# Designing a minibinder for a Mucilaginibacter PylC N-terminal domain-containing protein

A lone tyrosine supplies the only aromatic ring at this site on the target, a PylC N-terminal domain-containing protein from Mucilaginibacter. Nearby, leucine, proline, valine and methionine form a nonpolar patch.

Target sequence: MKVLITGASSAAAYQLKSKIGAQQVILGDYTDLPGVMLQSGQMIKLPEPADPAYVHKILSLCMDRGITHVYTTQQTEFELLHQANQLFEEYGINILAATDEIR

Starting binder sequence: SSEAERLIKEMEKLALILQKIAEETKDVDIAKIIYGNLLEFDAIKKRLEKNPNSEEAIERAKKFLEELEKAVVEIKKEFEEEKEEEEEEEN

Backbone model:
Amino acid sequence: MKVLITGASSAAAYQLKSKIGAQQVILGDYTDLPGVMLQSGQMIKLPEPADPAYVHKILSLCMDRGITHVYTTQQTEFELLHQANQLFEEYGINILAATDEIR
Amino acid sequence: SSEAERLIKEMEKLALILQKIAEETKDVDIAKIIYGNLLEFDAIKKRLEKNPNSEEAIERAKKFLEELEKAVVEIKKEFEEEKEEEEEEEN
């Protein structure tokens, strides 16, 4: 099990990382990320939700890194990825809303 | 300049300490403080690399290095307290 959590600077992302276990989690964001955290592999740069290829780029990233769960911290991310939910399921990838998991 | 290089090396040494704490801490507030400091480090380093002989860029970096040293001391103290609490709960 390998987990991507979006919104790398958000409280929700860190709370969920602590709950799941840091060894299984990569944090990601499309905003600027600290260079030393990118270099360590703790964080990864994501495509912007507004990118016309957003869904395809997220899927490719998941396949390249063996990600099985994507927890989104923004509603727009969830809506865009969940519209393609059947595609993600075919590759064994679960799209989830991070706020629902930390209640 | 050699001063710009020295400042970058010193700040990077502290940034790597903070990055390691961010990997291990379970305290959201500690993680957010580290994130902010590392983003500012990136900005200070970029400006200094672009303008290595600028007195303004060097002075800004010196000021930030002092702030970063203080932040590392406080963050390490808080993180060590977090680890001590975890050990007590195991016993």

All structures and outcomes here come from computational prediction, not measurement. The 91-residue binder has three helices and meets the target with the first two. Each variant makes replacements in the current lead, the best binder design so far.

## Valine in place of Ala22

How does this replacement in helix 1 change affinity for the target?

Prediction: It probably lowers it, so alanine stays. Ala22 only grazes target Lys17, Met37 and Gln42, whereas valine rests against target Tyr14 and Met37. The branched side chain may crowd this spot or suit the helix less well.

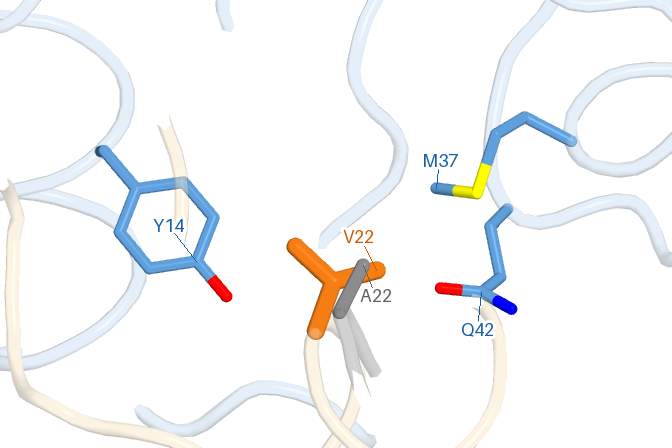
Valine (orange) in place of Ala22 (gray), with target Tyr14, Met37 and Gln42 in blue. Here and below, any dashes link polar atoms that lie close in one sampled model; the text follows the consensus of the predictions, so the two can differ.

## Lysine in place of Tyr35

Would the Lys35 variant bind less well than the current lead?

Prediction: Yes, far less well, and it is dropped. From helix 2, Tyr35 contacts target Ser9, Leu33, Pro34 and Met43 and hydrogen-bonds to the target's Asp32 backbone. Lysine yields no reliable bound structure, perhaps because burying a charge in this largely nonpolar patch is costly.

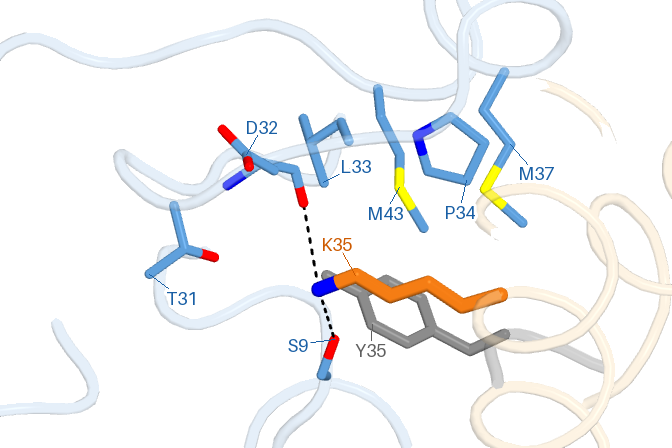
Lysine in place of Tyr35, near target Ser9, Asp32, Leu33, Pro34 and Met43.

## Phenylalanine in place of Tyr35

Is the Phe35 variant worse at binding than the current lead?

Prediction: No, it is better, and becomes the current lead. The ring still meets target Ser9, Leu33, Pro34 and Met43, though the hydrogen bond to target Asp32 is gone. That bond may not repay the cost of stripping water from tyrosine's hydroxyl group.

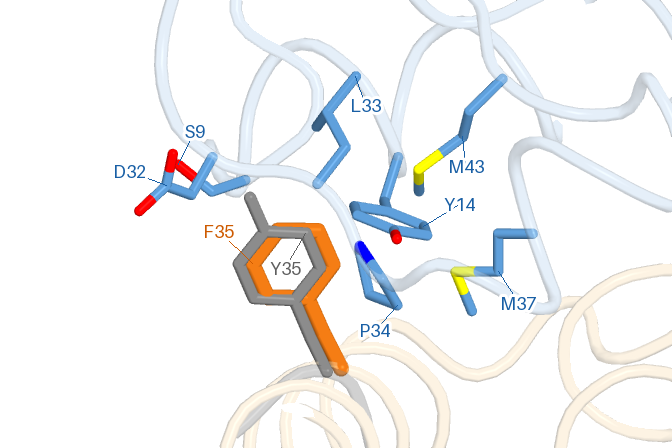
Phenylalanine in place of Tyr35, with target Ser9, Leu33, Pro34 and Met43.

## Tyrosine in place of Leu39

Does this helix 2 replacement enhance binding?

Prediction: No, it reduces binding, so leucine stays. Leu39 lies against target Asp32, Leu33 and Pro34; tyrosine keeps the last two and hydrogen-bonds to the Asp32 backbone. Elsewhere, binder Ala22 and Phe35 gain contact with target Met37, while binder Leu16 loses target Val36 and binder Gln19 changes partners. The larger ring may shift the binder into a poorer fit.

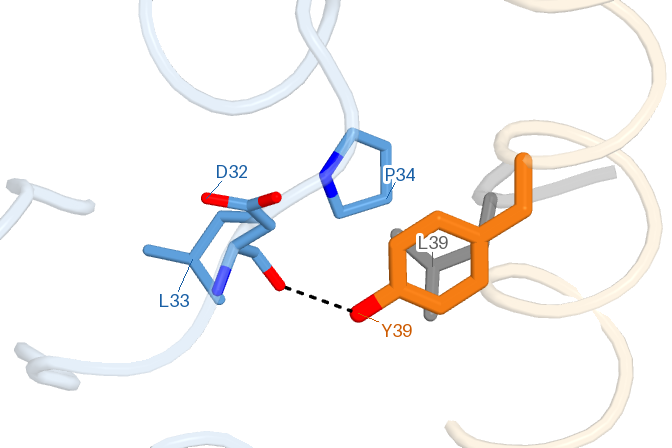
Tyrosine in place of Leu39, beside target Asp32, Leu33 and Pro34.

## Valine in place of Ala31, tyrosine in place of Phe35, glutamine in place of Leu39

How do these helix 2 replacements change affinity?

Prediction: They probably lower it greatly, and none is kept. In the current lead, Ala31 touches target Tyr14, while Phe35 and Leu39 cover target Leu33 and Pro34. The variant cannot be placed reliably on the target. Added bulk and polarity could both contribute.

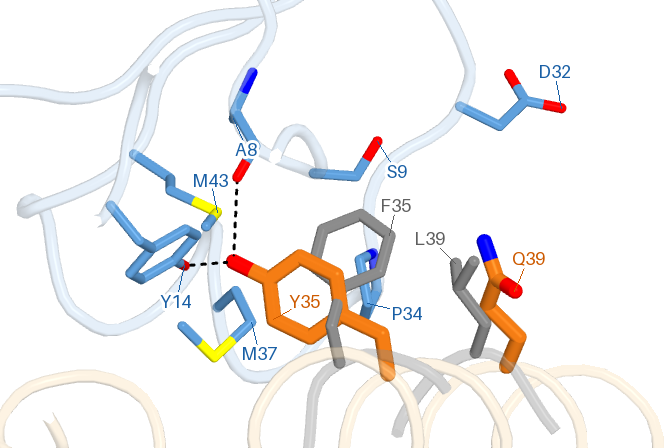
Tyrosine in place of Phe35 and glutamine in place of Leu39, near target Tyr14, Asp32 and Pro34.

## Methionine in place of Lys32

Would the Met32 variant bind less well than the current lead?

Prediction: No, it would bind better, and it is carried forward. Lys32, in helix 2, has no lasting contact with the target, whereas methionine reaches target Ser9, Ser10 and Tyr14. A flexible, uncharged chain can plausibly settle on a surface where lysine prefers to stay in water.

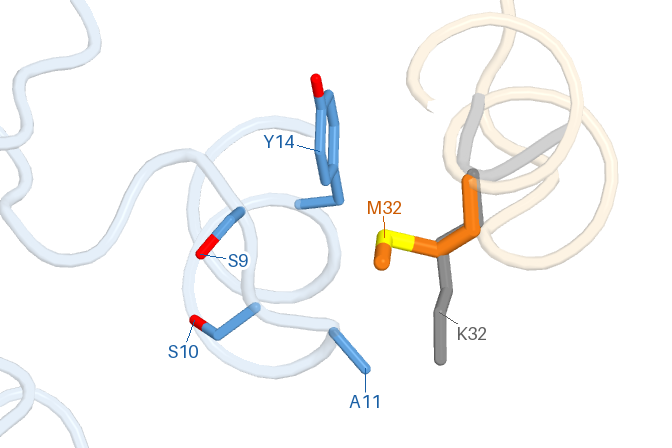
Methionine in place of Lys32, with target Ser9, Ser10, Ala11 and Tyr14.

## Phenylalanine in place of Val28, tyrosine in place of Ala31 and of Asp42

Is this helix 2 variant worse at binding than the current lead?

Prediction: Yes, far worse, and it is set aside. Beforehand, Val28 meets target Ala11, Tyr14 and Gln15, and Ala31 shares that tyrosine. Asp42 touches target Pro34 and hydrogen-bonds to the target's Gly35 backbone. No dependable complex emerges afterward; one or more of the new rings may be too large.

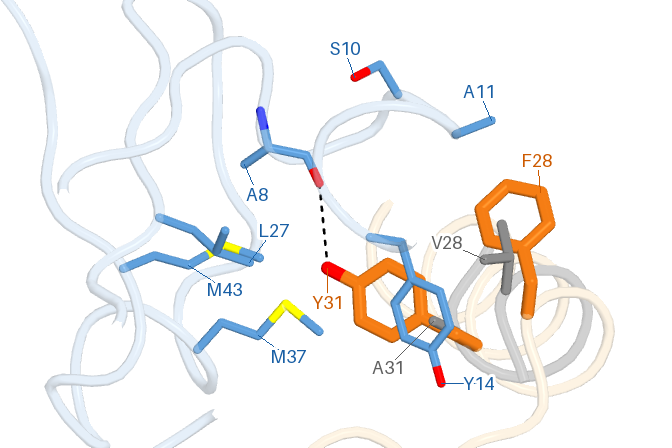
Phenylalanine in place of Val28 and tyrosine in place of Ala31, near target Ala11, Tyr14 and Met37.

## Alanine in place of Glu88

Does the Ala88 variant enhance binding?

Prediction: No, binding is essentially unaltered, and glutamate stays. Neither side chain engages the target from this spot near the end of helix 3, so the charge probably matters little.

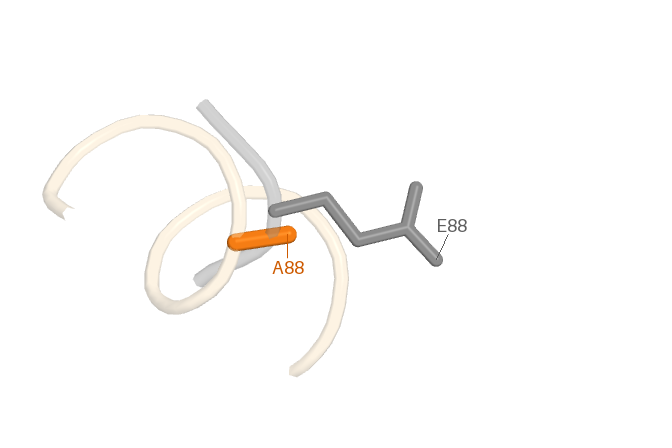
Alanine in place of Glu88, with no target residue close enough to show.

## Glycine in place of Ala61

How does this helix 3 replacement change affinity?

Prediction: It probably leaves it about the same, and alanine is retained. Neither residue makes steady contact with the target. Glycine can loosen a helix, but no clear penalty appears here.

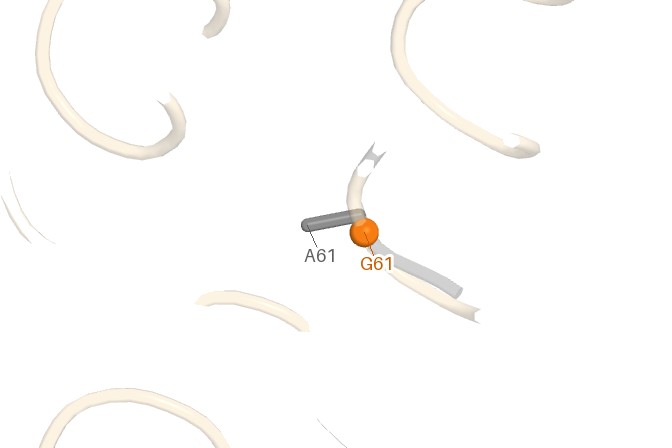
Glycine in place of Ala61, with no target residue nearby.

## Tyrosine in place of Leu16, phenylalanine in place of Val28, valine in place of Leu39

Would this variant bind less well than the current lead?

Prediction: Yes, much less well, so it is discarded. Leu16 in helix 1 touches target Val36. In helix 2, Val28 sits by target Tyr14 and Leu39 by target Pro34. The variant's placement is too uncertain to assign new contacts. Phe28 recurs in a large loss, which casts suspicion on it without isolating it.

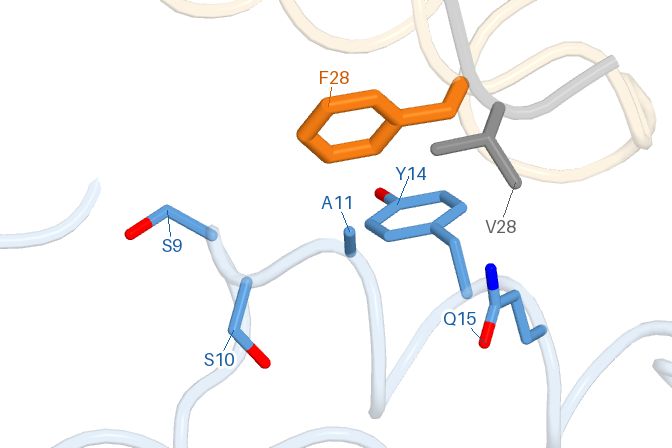
Phenylalanine in place of Val28, with target Ala11, Tyr14 and Gln15.

## Alanine in place of Gln19, aspartate in place of Glu23 and of Asn37

Is this variant worse at binding than the current lead?

Prediction: No, it is better, and all three replacements are kept. In helix 1, Gln19 leans on target Val36, Met37 and Ser40, whereas Ala19 has a backbone hydrogen bond with target Gln42. Asp23 keeps glutamate's contact with that glutamine and adds a salt bridge and a backbone hydrogen bond with target Lys17.

Binder Ala15 also gains target Val36, while binder Ala22 loses its backbone bond to target Lys17. Binder position 37, in helix 2, stays off the interface. Charge pairing or a closer fit may help, but no single replacement can take the credit.

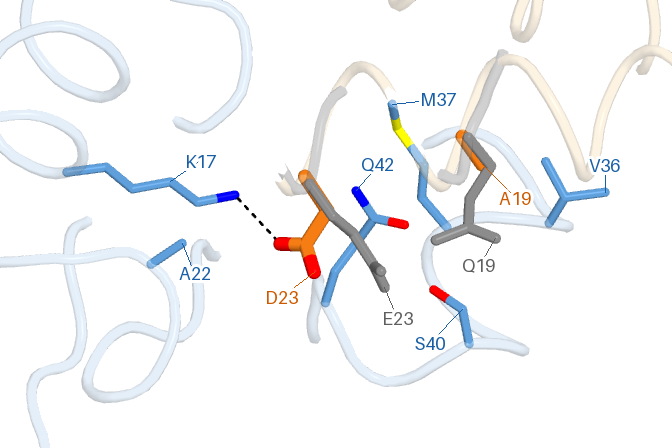
Alanine in place of Gln19 and aspartate in place of Glu23, with target Lys17, Val36 and Gln42.

## Glutamate in place of Lys9

Does this charge reversal in helix 1 enhance binding?

Prediction: No, binding is about the same, and lysine stays. Neither residue has a steady partner on the target, which likely explains the indifference.

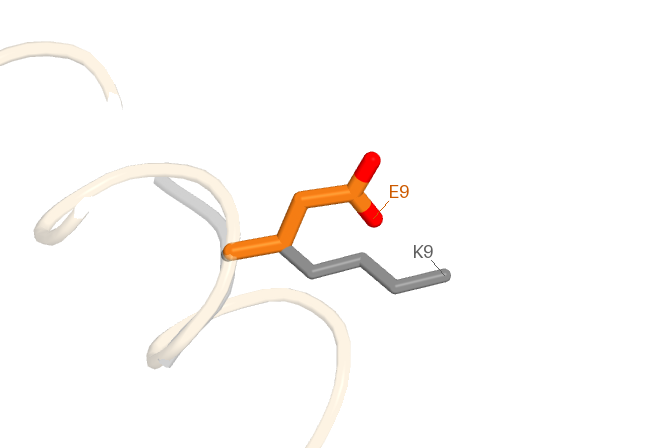
Glutamate in place of Lys9, with no target residue in range.

## Valine in place of Ala15, arginine in place of Lys26, serine in place of Phe35

How do these replacements change affinity?

Prediction: They probably lower it sharply, and the current lead stands. In helix 1, Val15 only brushes target Val36, against which Ala15 rests. Binder loop residue 26 skims target Ser18 either way. Ser35 hydrogen-bonds to target Tyr14 but gives up the ring's contacts with target Ser9, Leu33, Pro34 and Met43. That lost nonpolar cover is a plausible cause, though it is not tested alone.

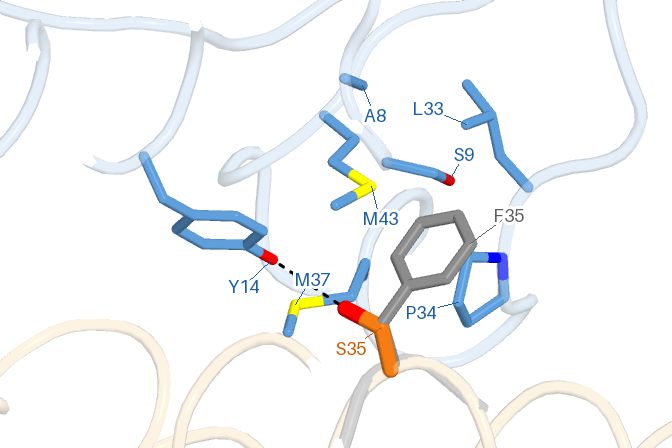
Serine in place of Phe35, with target Tyr14, Leu33, Pro34 and Met43.

## Valine in place of Phe35

Would the Val35 variant bind less well than the current lead?

Prediction: No, about as well, though phenylalanine stays. Valine keeps target Pro34 and trades the ring's other partners for target Tyr14 and Met37. This suggests that nonpolar character matters more here than an aromatic ring.

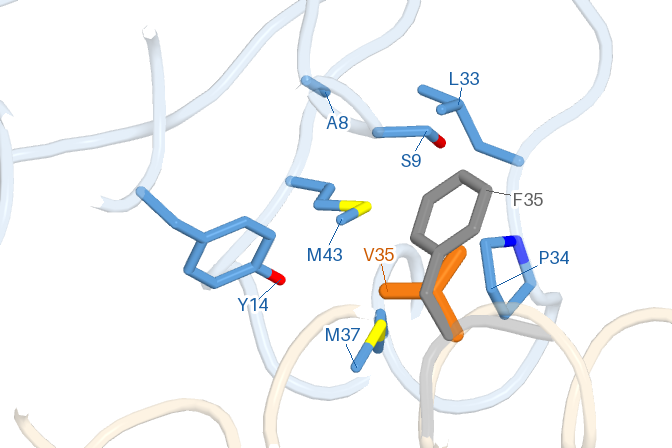
Valine in place of Phe35, with target Tyr14, Pro34 and Met37.

## Glutamate in place of Asp23

Is the Glu23 variant worse at binding than the current lead?

Prediction: No, they are comparable, and aspartate remains. Glutamate loses the salt bridge to target Lys17, but has backbone hydrogen bonds with that lysine and target Gln42. Binder Ala19 and Ala22 gain contacts too, so the bridge seems either minor or readily offset.

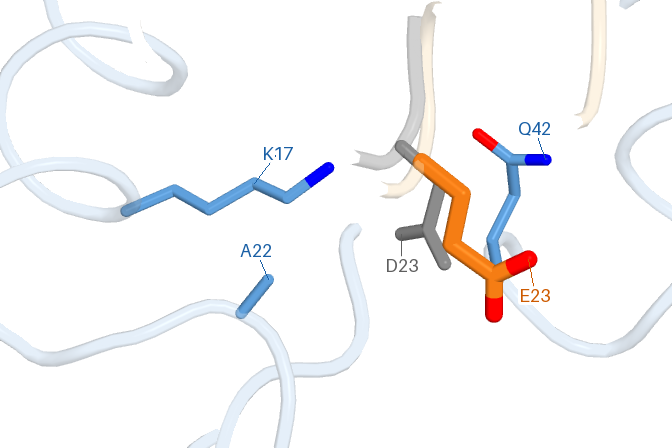
Glutamate in place of Asp23, beside target Lys17 and Gln42.

## Methionine in place of Val28

Does this helix 2 replacement enhance binding?

Prediction: No, it reduces binding, so valine stays. Both side chains meet target Ala11, Tyr14 and Gln15, so the contacts do not explain the loss. Compact valine may simply fit more easily.

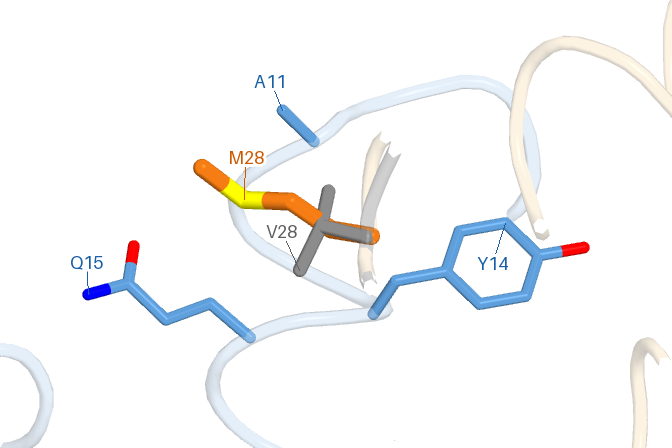
Methionine in place of Val28, with target Ala11, Tyr14 and Gln15.

## Alanine in place of Asp23, glycine in place of Leu38, lysine in place of Glu55

How do these replacements change affinity?

Prediction: They probably leave it much the same, and none is adopted. Ala23 loses the salt bridge but keeps the backbone bond with target Lys17. In helix 2, Leu38 covers target Pro34, Val36 and Met37, whereas glycine scarcely reaches the proline. New contacts may compensate: binder Ala19 and Phe41 meet target Val36, and binder Ile34 meets target Met37. Position 55, in helix 3, remains outside the interface.

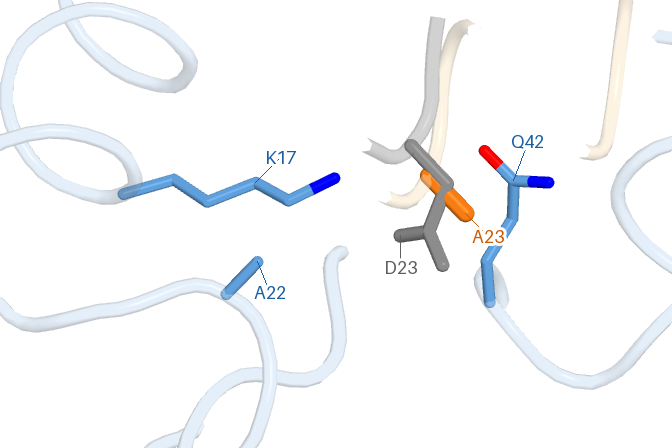
Alanine in place of Asp23, near target Lys17 and Gln42.

## What this target wants from a binder

The best design overall carries Ala19, Asp23, Met32, Phe35 and Asp37, and is predicted to bind far better than the starting design.

Final binder sequence: SSEAERLIKEMEKLALILAKIADETKDVDIAMIIFGDLLEFDAIKKRLEKNPNSEEAIERAKKFLEELEKAVVEIKKEFEEEKEEEEEEEN

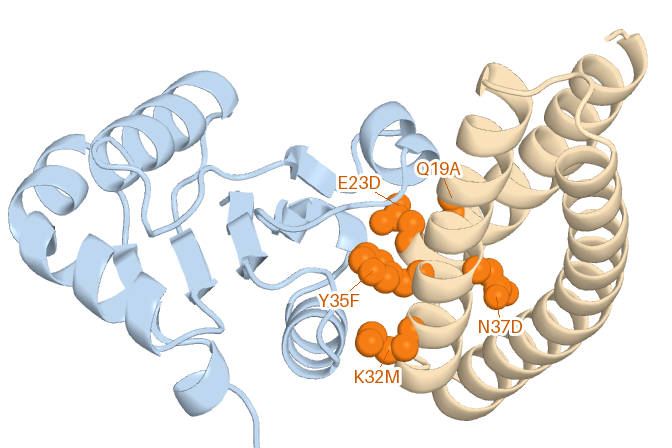
The final complex, with the target pale blue, the binder pale orange and side chains that differ from the start as orange spheres.

The predictions favor a largely nonpolar face on binder helix 2. At one end, compact Val28 and Ala31 meet target Tyr14, and Met32, preferred over lysine, ends up against target Ser10 and Ala11. Position 35 favors a hydrophobic side chain, either phenylalanine or valine. Binder Leu38, Leu39 and Asp42 gather around target Pro34, although Leu38 appears dispensable in one combination.

On helix 1, the favored design sets Ala15 and Leu16 against target Val36 and has small alanines at 19 and 22. Position 23 makes a backbone hydrogen bond with target Lys17, and its salt bridge looks optional.

The predictions disfavor lysine or tyrosine at binder position 35, and probably serine too, along with valine at 22, tyrosine at 39, and methionine or possibly phenylalanine at 28. The single replacements away from the interface change little, and an extra hydrogen bond does not by itself signal better predicted binding.